Designing a minibinder for the beta subunit of a bacterial C-deglycosylation enzyme

Target sequence: MPTKLMRLGFDDRILSNKHFQPIALNDNTVGFNLGVYLNYYRGVAISCIDKLELSVNGKSVPEHFICVVINEKKFTVAQLKDLYSEFWGIRNKIDLEVYNGGLPPGEHDIELTLELRNPYMRFAPRVYGMFDSSAHKTMTLAQEVKTL

Starting binder sequence: ETLMERFSRKFHKAHEKAMKIKRKLFDFEDEDIEYDAELYRKYERAAAEVDAVIAQFMKELEALNQ

Predicted complex (target, then binder):
């Protein structure tokens, strides 16, 4: 059980308005994309993501619907813990591609649970500082479609 | 004031300063932002201040565990 999670601030800059958009395959909506920015002053290794969970309109998105896109490479959520050499830089966006069949047009309530380990704040062997980079925002699904 | 309380206060102050500058340098929702070398140097100095706060905290924490 973690002792304390530290909020970093700048929560309004975590979820992208521009990159919340439908995903289409051969003119069929298959899901939606959610862009995510880092709210930390430096970059972190992707393996420092200790928790990543998504809810849309109050309903949890099953983990196996989520594909994490980092530098044009695609990973499952389960693979993130092993990505020591993949880096989330201060200038980089990651994308969550959610293959749930899509969302209707209009506004949606998006809740991202995102917890980051800070390897430079080591309190004991395997005990690190934790940052809460979670965000909760009502966003309008963009008209621009991401075509696979 | 405990070690953790002092660290939290110093960290958030320095981190807020660095993040305010980062926000002006890298707004991915605004593709028209031009590179500003002087502002980037200010960002790097602010980021180094955050690094120093973390380093001092870790030094003090190690001293308590001896």
């Amino acid at each position: 059980m973690p002792t304390k999670l530290m909020r970093l601030g700048f929560d309004d800059r975590i979820l992208s308005n521009k990159h919340f958009q439908p995903i289409a395959l051969n003119d069929n909506t298959v899901g939606f994309n959610l862009g995510v920015y880092l709210n930390y002053y430096r970059g972190v290794a992707i393996s420092c993501i200790d928790k990543l969970e998504l809810s849309v309109n109050g309903k949890s998105v099953p983990e196996h619907f989520i594909c994490v896109v980092i530098n044009e490479k695609k990973f499952t959520v389960a693979q993130l813990k092993d990505l020591y050499s993949e880096f989330w830089g201060i200038r980089n966006k990651i994308d969550l591609e959610v293959y749930n069949g899509g969302l209707p047009p209009g506004e949606h309530d998006i809740e991202l649970t995102l917890e980051l380990r800070n390897p430079y704040m080591r309190f004991a062997p395997r005990v690190y500082g934790m940052f809460d980079s979670s965000a909760h925002k009502t966003m309008t699904l963009a008209q621009e479609v991401k075509t696979l | 004031e405990t070690l953790m309380e002092r660290f939290s206060r110093k960290f958030h102050k320095a981190h807020e300063k660095a993040m305010k500058i980062k926000r002006k340098l890298f707004d991915f929702e605004d593709e028209d932002i031009e590179y500003d070398a002087e502002l980037y140097r200010k960002y790097e100095r602010a980021a180094a201040e955050v690094d120093a706060v973390i380093a001092q905290f870790m030094k003090e924490l190690e001293a308590l565990n001896q």

The site consists mostly of target loops. The binder's first helix lies along the target's M6, L8, F10 and N39 to Y41. Its connecting loop reaches the target's R13, K18, Y37, I90 and R91, and its second helix runs past the target's Y41 and R42 toward M121 and F123.

All structures and binding outcomes here are computed, not measured. Each candidate edits the binder and is compared with the baseline, the best design up to that point.

1. Is binding to the target diminished in the E16Q, A18E, F57R variant? Prediction: yes, greatly. In the baseline's helices, E16 rests against the target's F10, A18 grazes its Y41 and F57 meets its F123. The candidate cannot be placed reliably, so its contacts are unknown. Putting charges beside two aromatic rings may be costly, but no single edit can be blamed. The baseline stays.

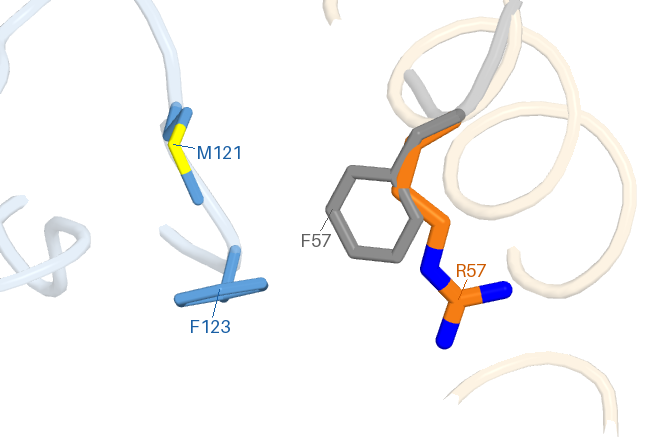
F57R, overlaid on the baseline's pose near target M121 and F123, with the old side chain gray, the new one orange and target residues blue. The close-ups each come from a single predicted structure, whose polar contacts are dashed; only those that persist from model to model count as bonds in the text.

2. Is binding preserved, improved, or reduced following Y43E, E44I and I54F? Prediction: reduced. In the second helix, Y43 hydrogen-bonds to the target's Y41 backbone and leans on its I90, whereas E43 only brushes them. Position 44 makes no lasting contact either way. F54 leaves the target's Y41 for M121, R122 and F123. A looser hold around Y41 may explain the decline, and the edits are dropped.

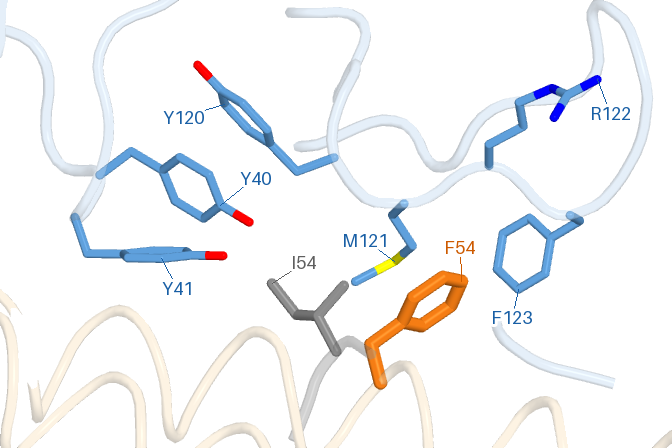
I54F with target Y40, Y41 and Y120 to F123.

3. What do F26K, F28Y and M58S do to complex formation? Prediction: it is strongly disfavoured, with no dependable placement of the binder. In the baseline, the loop's F26 covers the target's I90 and R91, F28 meets its Y37 and R91, and the second helix's M58 meets its M121 and R122. Lysine beside arginine could be repelled, and serine offers little nonpolar surface. None of the edits is kept.

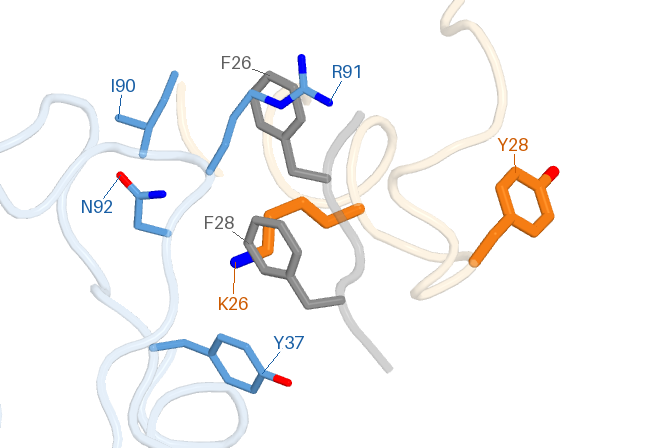
F28Y and F26K, overlaid on the baseline's pose near target Y37, I90, R91 and N92.

4. Tighter or looser binding after L61W? Prediction: tighter. Near the end of the second helix, leucine touches the target's F123. Tryptophan keeps that contact and also reaches the target's M1, while the binder's I54 picks up target M121. A broad ring probably covers this nonpolar patch more fully. The candidate becomes the baseline.

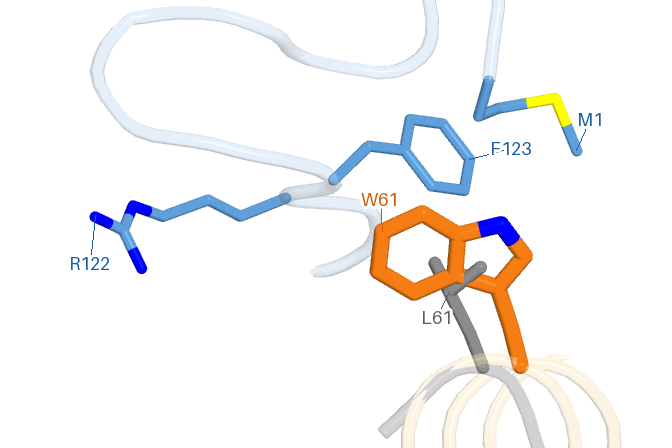
L61W with target M1, R122 and F123.

5. Is F28Y alone harmful or helpful to the complex? Prediction: neither; roughly neutral. The loop residue stays against the target's Y37, trades R91 and N92 for R13, and adds hydrogen bonds involving Y37 and the L38 backbone. The binder's E29, however, loses its hold on target K18 and its hydrogen bond to Y37. Gains and losses seem to cancel, which points to F26K or M58S as the likelier trouble in candidate 3. F28 stays.

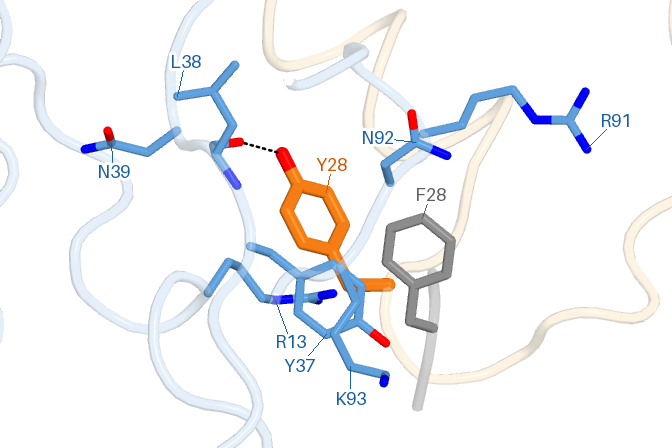
F28Y with target R13, Y37 to N39 and R91 to K93.

6. Could Y43F cost the binder some of its grip? Prediction: no, the grip stays about as before. Removing the hydroxyl removes the hydrogen bond to the target's Y41 backbone, but the ring still meets its I90. That bond appears dispensable, so the poorer contact of E43 in candidate 2 may reflect the missing ring. The baseline is unchanged.

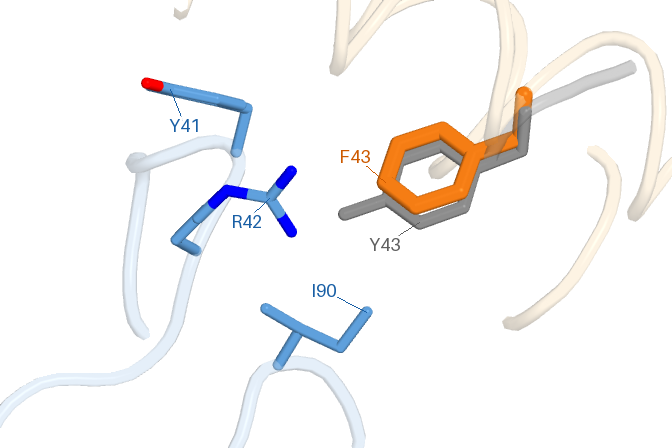
Y43F with target Y41, R42 and I90.

7. Is binding diminished in the M19V, Y43L, I54T variant? Prediction: yes, sharply. In the first helix, M19 spans the target's F10, N39, Y40 and Y41, while the shorter valine reaches only F10 and Y41. L43 touches target Y41 but gives up I90, and T54 keeps M121 but loses Y41. The binder shifts, plausibly because three side chains shrink around one loop. The edits are discarded.

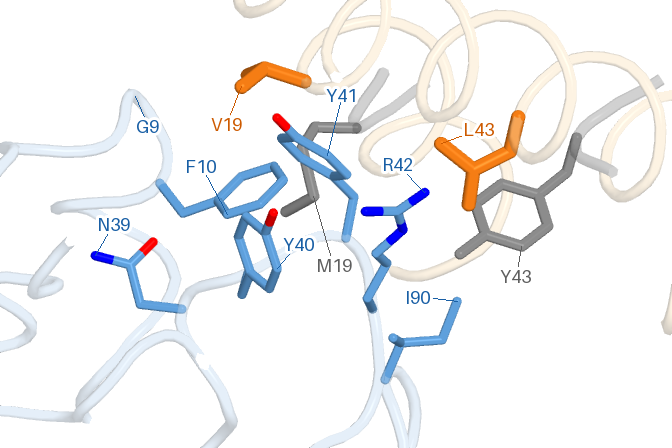
M19V and Y43L with target F10, N39 to R42 and I90.

8. Is binding preserved, improved, or reduced following R23H? Prediction: improved. At the end of the first helix, R23 places a positive charge beside the target's R13. Histidine, usually uncharged, keeps that contact and adds the target's F10. Relief of repulsion is a likely reason, and the gain comes despite the binder's D27 losing its salt bridge to R13. H23 joins the baseline.

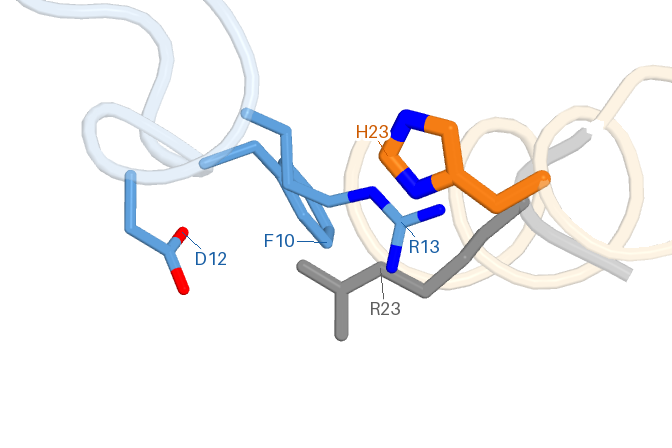
R23H with target F10, D12 and R13.

9. What does H15Y do to complex formation? Prediction: it is essentially unaffected. Both first-helix residues nestle against the target's L8, Y40 and Y41. Histidine hydrogen-bonds to the L8 and Y41 backbones, whereas tyrosine bonds to N39 and also touches F10. The binder's F11 and H12 lose contact with target Y40 and M6, respectively. This looks like an even exchange, and H15 stays.

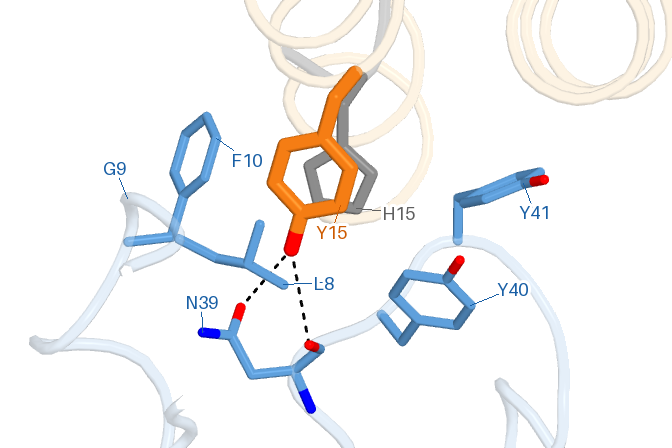
H15Y with target L8 to F10 and N39 to Y41.

10. Tighter or looser binding after M19L, F26L and D51K? Prediction: much looser. In the second helix, D51 hydrogen-bonds to the target's Y41 and forms a salt bridge with its R42. Lysine loses both and sets like charges together. L19 no longer reaches target Y41, L26 trades I90 for Y37, and the binder's F28 leaves Y37 and R91. The charge reversal is a natural suspect, though it is not tested alone. The baseline stands.

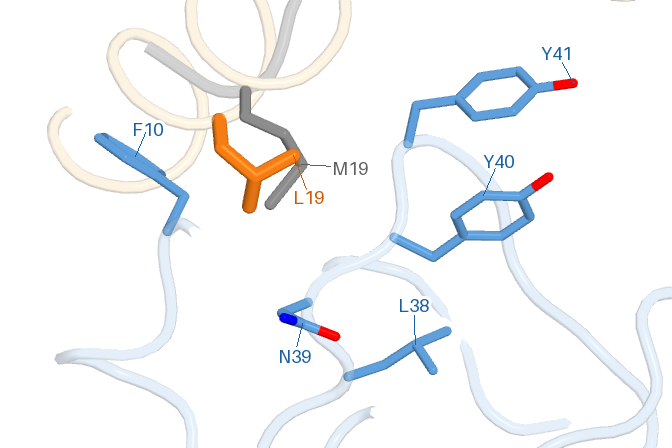
M19L with target F10 and L38 to Y41.

11. Are H15Y, E16D and V50A together harmful or helpful to the complex? Prediction: helpful. Y15 replaces histidine's hydrogen bonds with bonds to the target's G9 backbone and N39. The shorter D16 and A50 still touch target F10 and Y41, respectively, and the binder's F11 and A18 now settle against Y41 too. Since H15Y alone is neutral, the smaller side chains may help the tyrosine fit, but their shares are unknown. All three are carried forward.

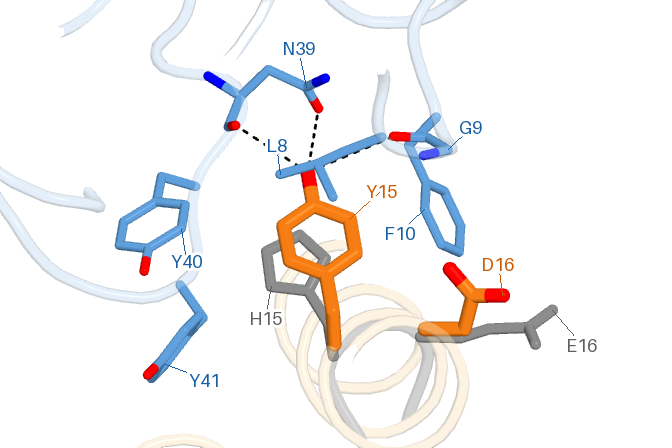
H15Y and E16D with target L8 to F10 and N39 to Y41.

12. Could A18R cost the binder some of its grip? Prediction: yes, the grip loosens greatly. This first-helix alanine sits against the target's Y41. Arginine keeps the contact and adds a hydrogen bond to that residue's backbone, but the binder's M19 loses target N39, Y40 and Y41. A long, charged side chain apparently disrupts its neighbour's fit, which would also be consistent with A18E in candidate 1. Alanine stays.

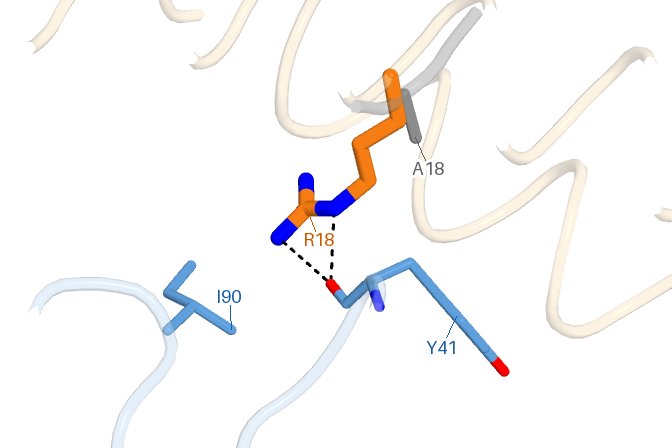
A18R with target Y41 and I90.

13. Is binding diminished in the Y15F variant? Prediction: no, it is about the same. Phenylalanine gives up the hydrogen bonds to the target's G9 and N39 but lies against its L8, N39, Y40 and Y41. With histidine and tyrosine also comparable in candidate 9, a ring filling this space seems to matter more than any particular hydrogen bond. The baseline keeps Y15.

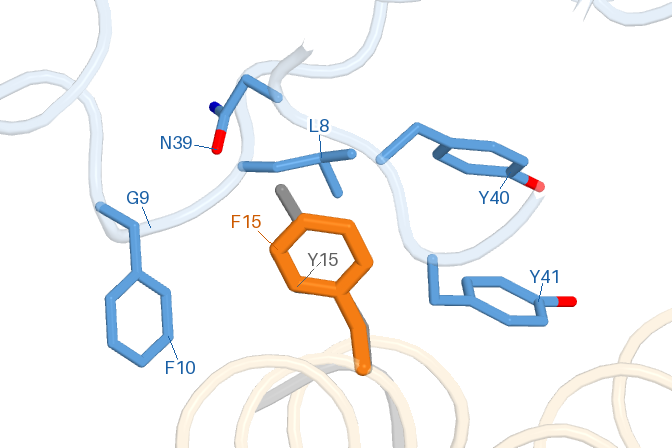
Y15F with target L8 to F10 and N39 to Y41.

14. Is binding preserved, improved, or reduced following K20E, D51F and F57I? Prediction: much reduced. Position 20 still touches the target's F10. F51 rests on target R42 and Y120, but lacks aspartate's salt bridge and its hydrogen bonds to Y41. I57 loses the contacts that F57 makes with target M121 and F123. Either loss could matter, echoing candidates 1 and 10. The edits are set aside.

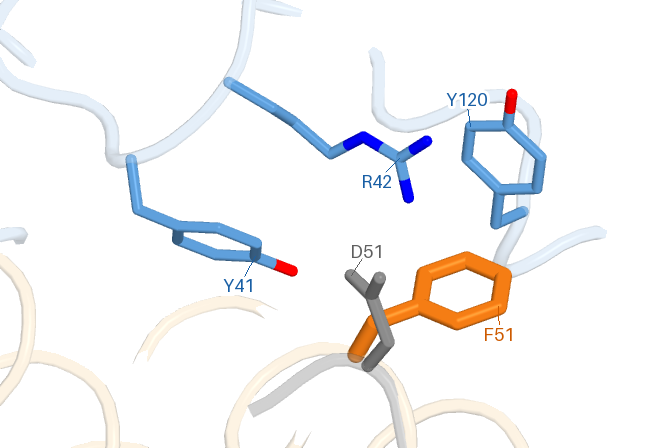
D51F with target Y41, R42 and Y120.

15. What does W61Y do to complex formation? Prediction: little or nothing. In this baseline, tryptophan touches only the target's F123, while tyrosine touches both F123 and M1. Reaching M1 evidently adds little, so the advantage over leucine more likely comes from a broad aromatic face beside F123. W61 remains.

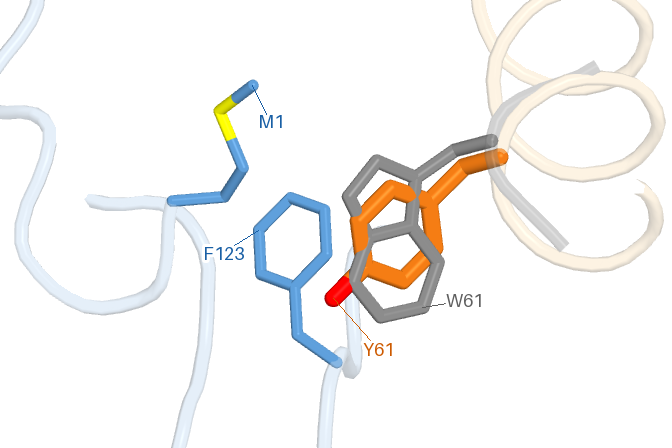
W61Y with target M1 and F123.

16. Tighter or looser binding after I33A, Y43F and A48D? Prediction: tighter. In the second helix, A48 only skims the target's R42, whereas D48 forms a salt bridge with it. In the loop, I33 has no consistent target contact, but A33 hydrogen-bonds through its backbone to target R91, as E31 now does too. F43 loses its hydrogen bond but stays against target Y41 and I90. Because Y43F is neutral in candidate 6, the salt bridge and the resettled loop are the likelier contributors. All three edits are kept.

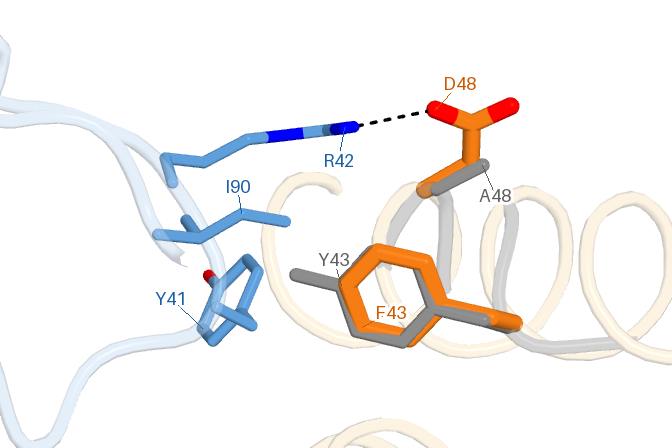
Y43F and A48D with target Y41, R42 and I90.

Candidate 16 is the best design overall, combining H15Y, E16D, R23H, I33A, Y43F, A48D, V50A and L61W. Its interface is modelled with confidence, and its predicted binding is far better than that of the starting design.

Final binder sequence: ETLMERFSRKFHKAYDKAMKIKHKLFDFEDEDAEYDAELYRKFERAADEADAVIAQFMKEWEALNQ

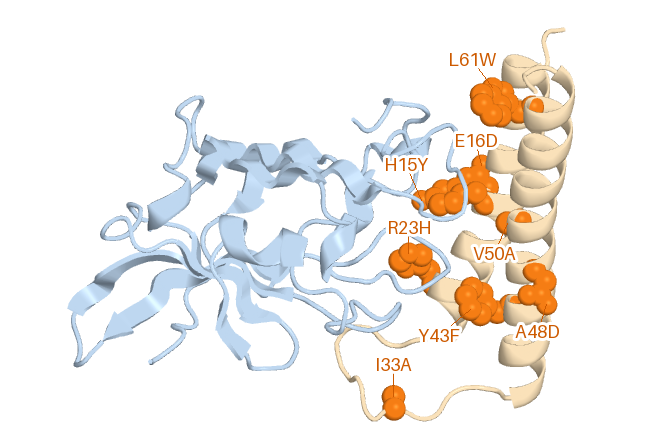
The whole final complex, with the target pale blue, the binder pale orange and the side chains that differ from the start as orange spheres.

The predictions favour a binder that closely surrounds the target's N39 to Y41 loop. On the binder, that means a ring at 15, methionine at 19, an aromatic residue at 43 and a small side chain at 18, with alanine also accommodated at 50. The hydroxyls at 15 and 43 appear optional. The target's arginines seem to set the preferred charges: aspartates at binder positions 48 and 51 facing R42, and histidine in place of arginine at 23 facing R13.

At the edges, the predictions favour rings at binder positions 26 and 28 against the target's Y37, I90 and R91. Its M121 and F123 patch is best served by the binder's nonpolar I54, F57 and M58, with tryptophan or tyrosine at 61.

The clearest thing to avoid is a long, charged side chain at binder position 18. Replacing M19, F26, D51, I54, F57 or M58 also looks risky, although those positions are only ever edited together with others.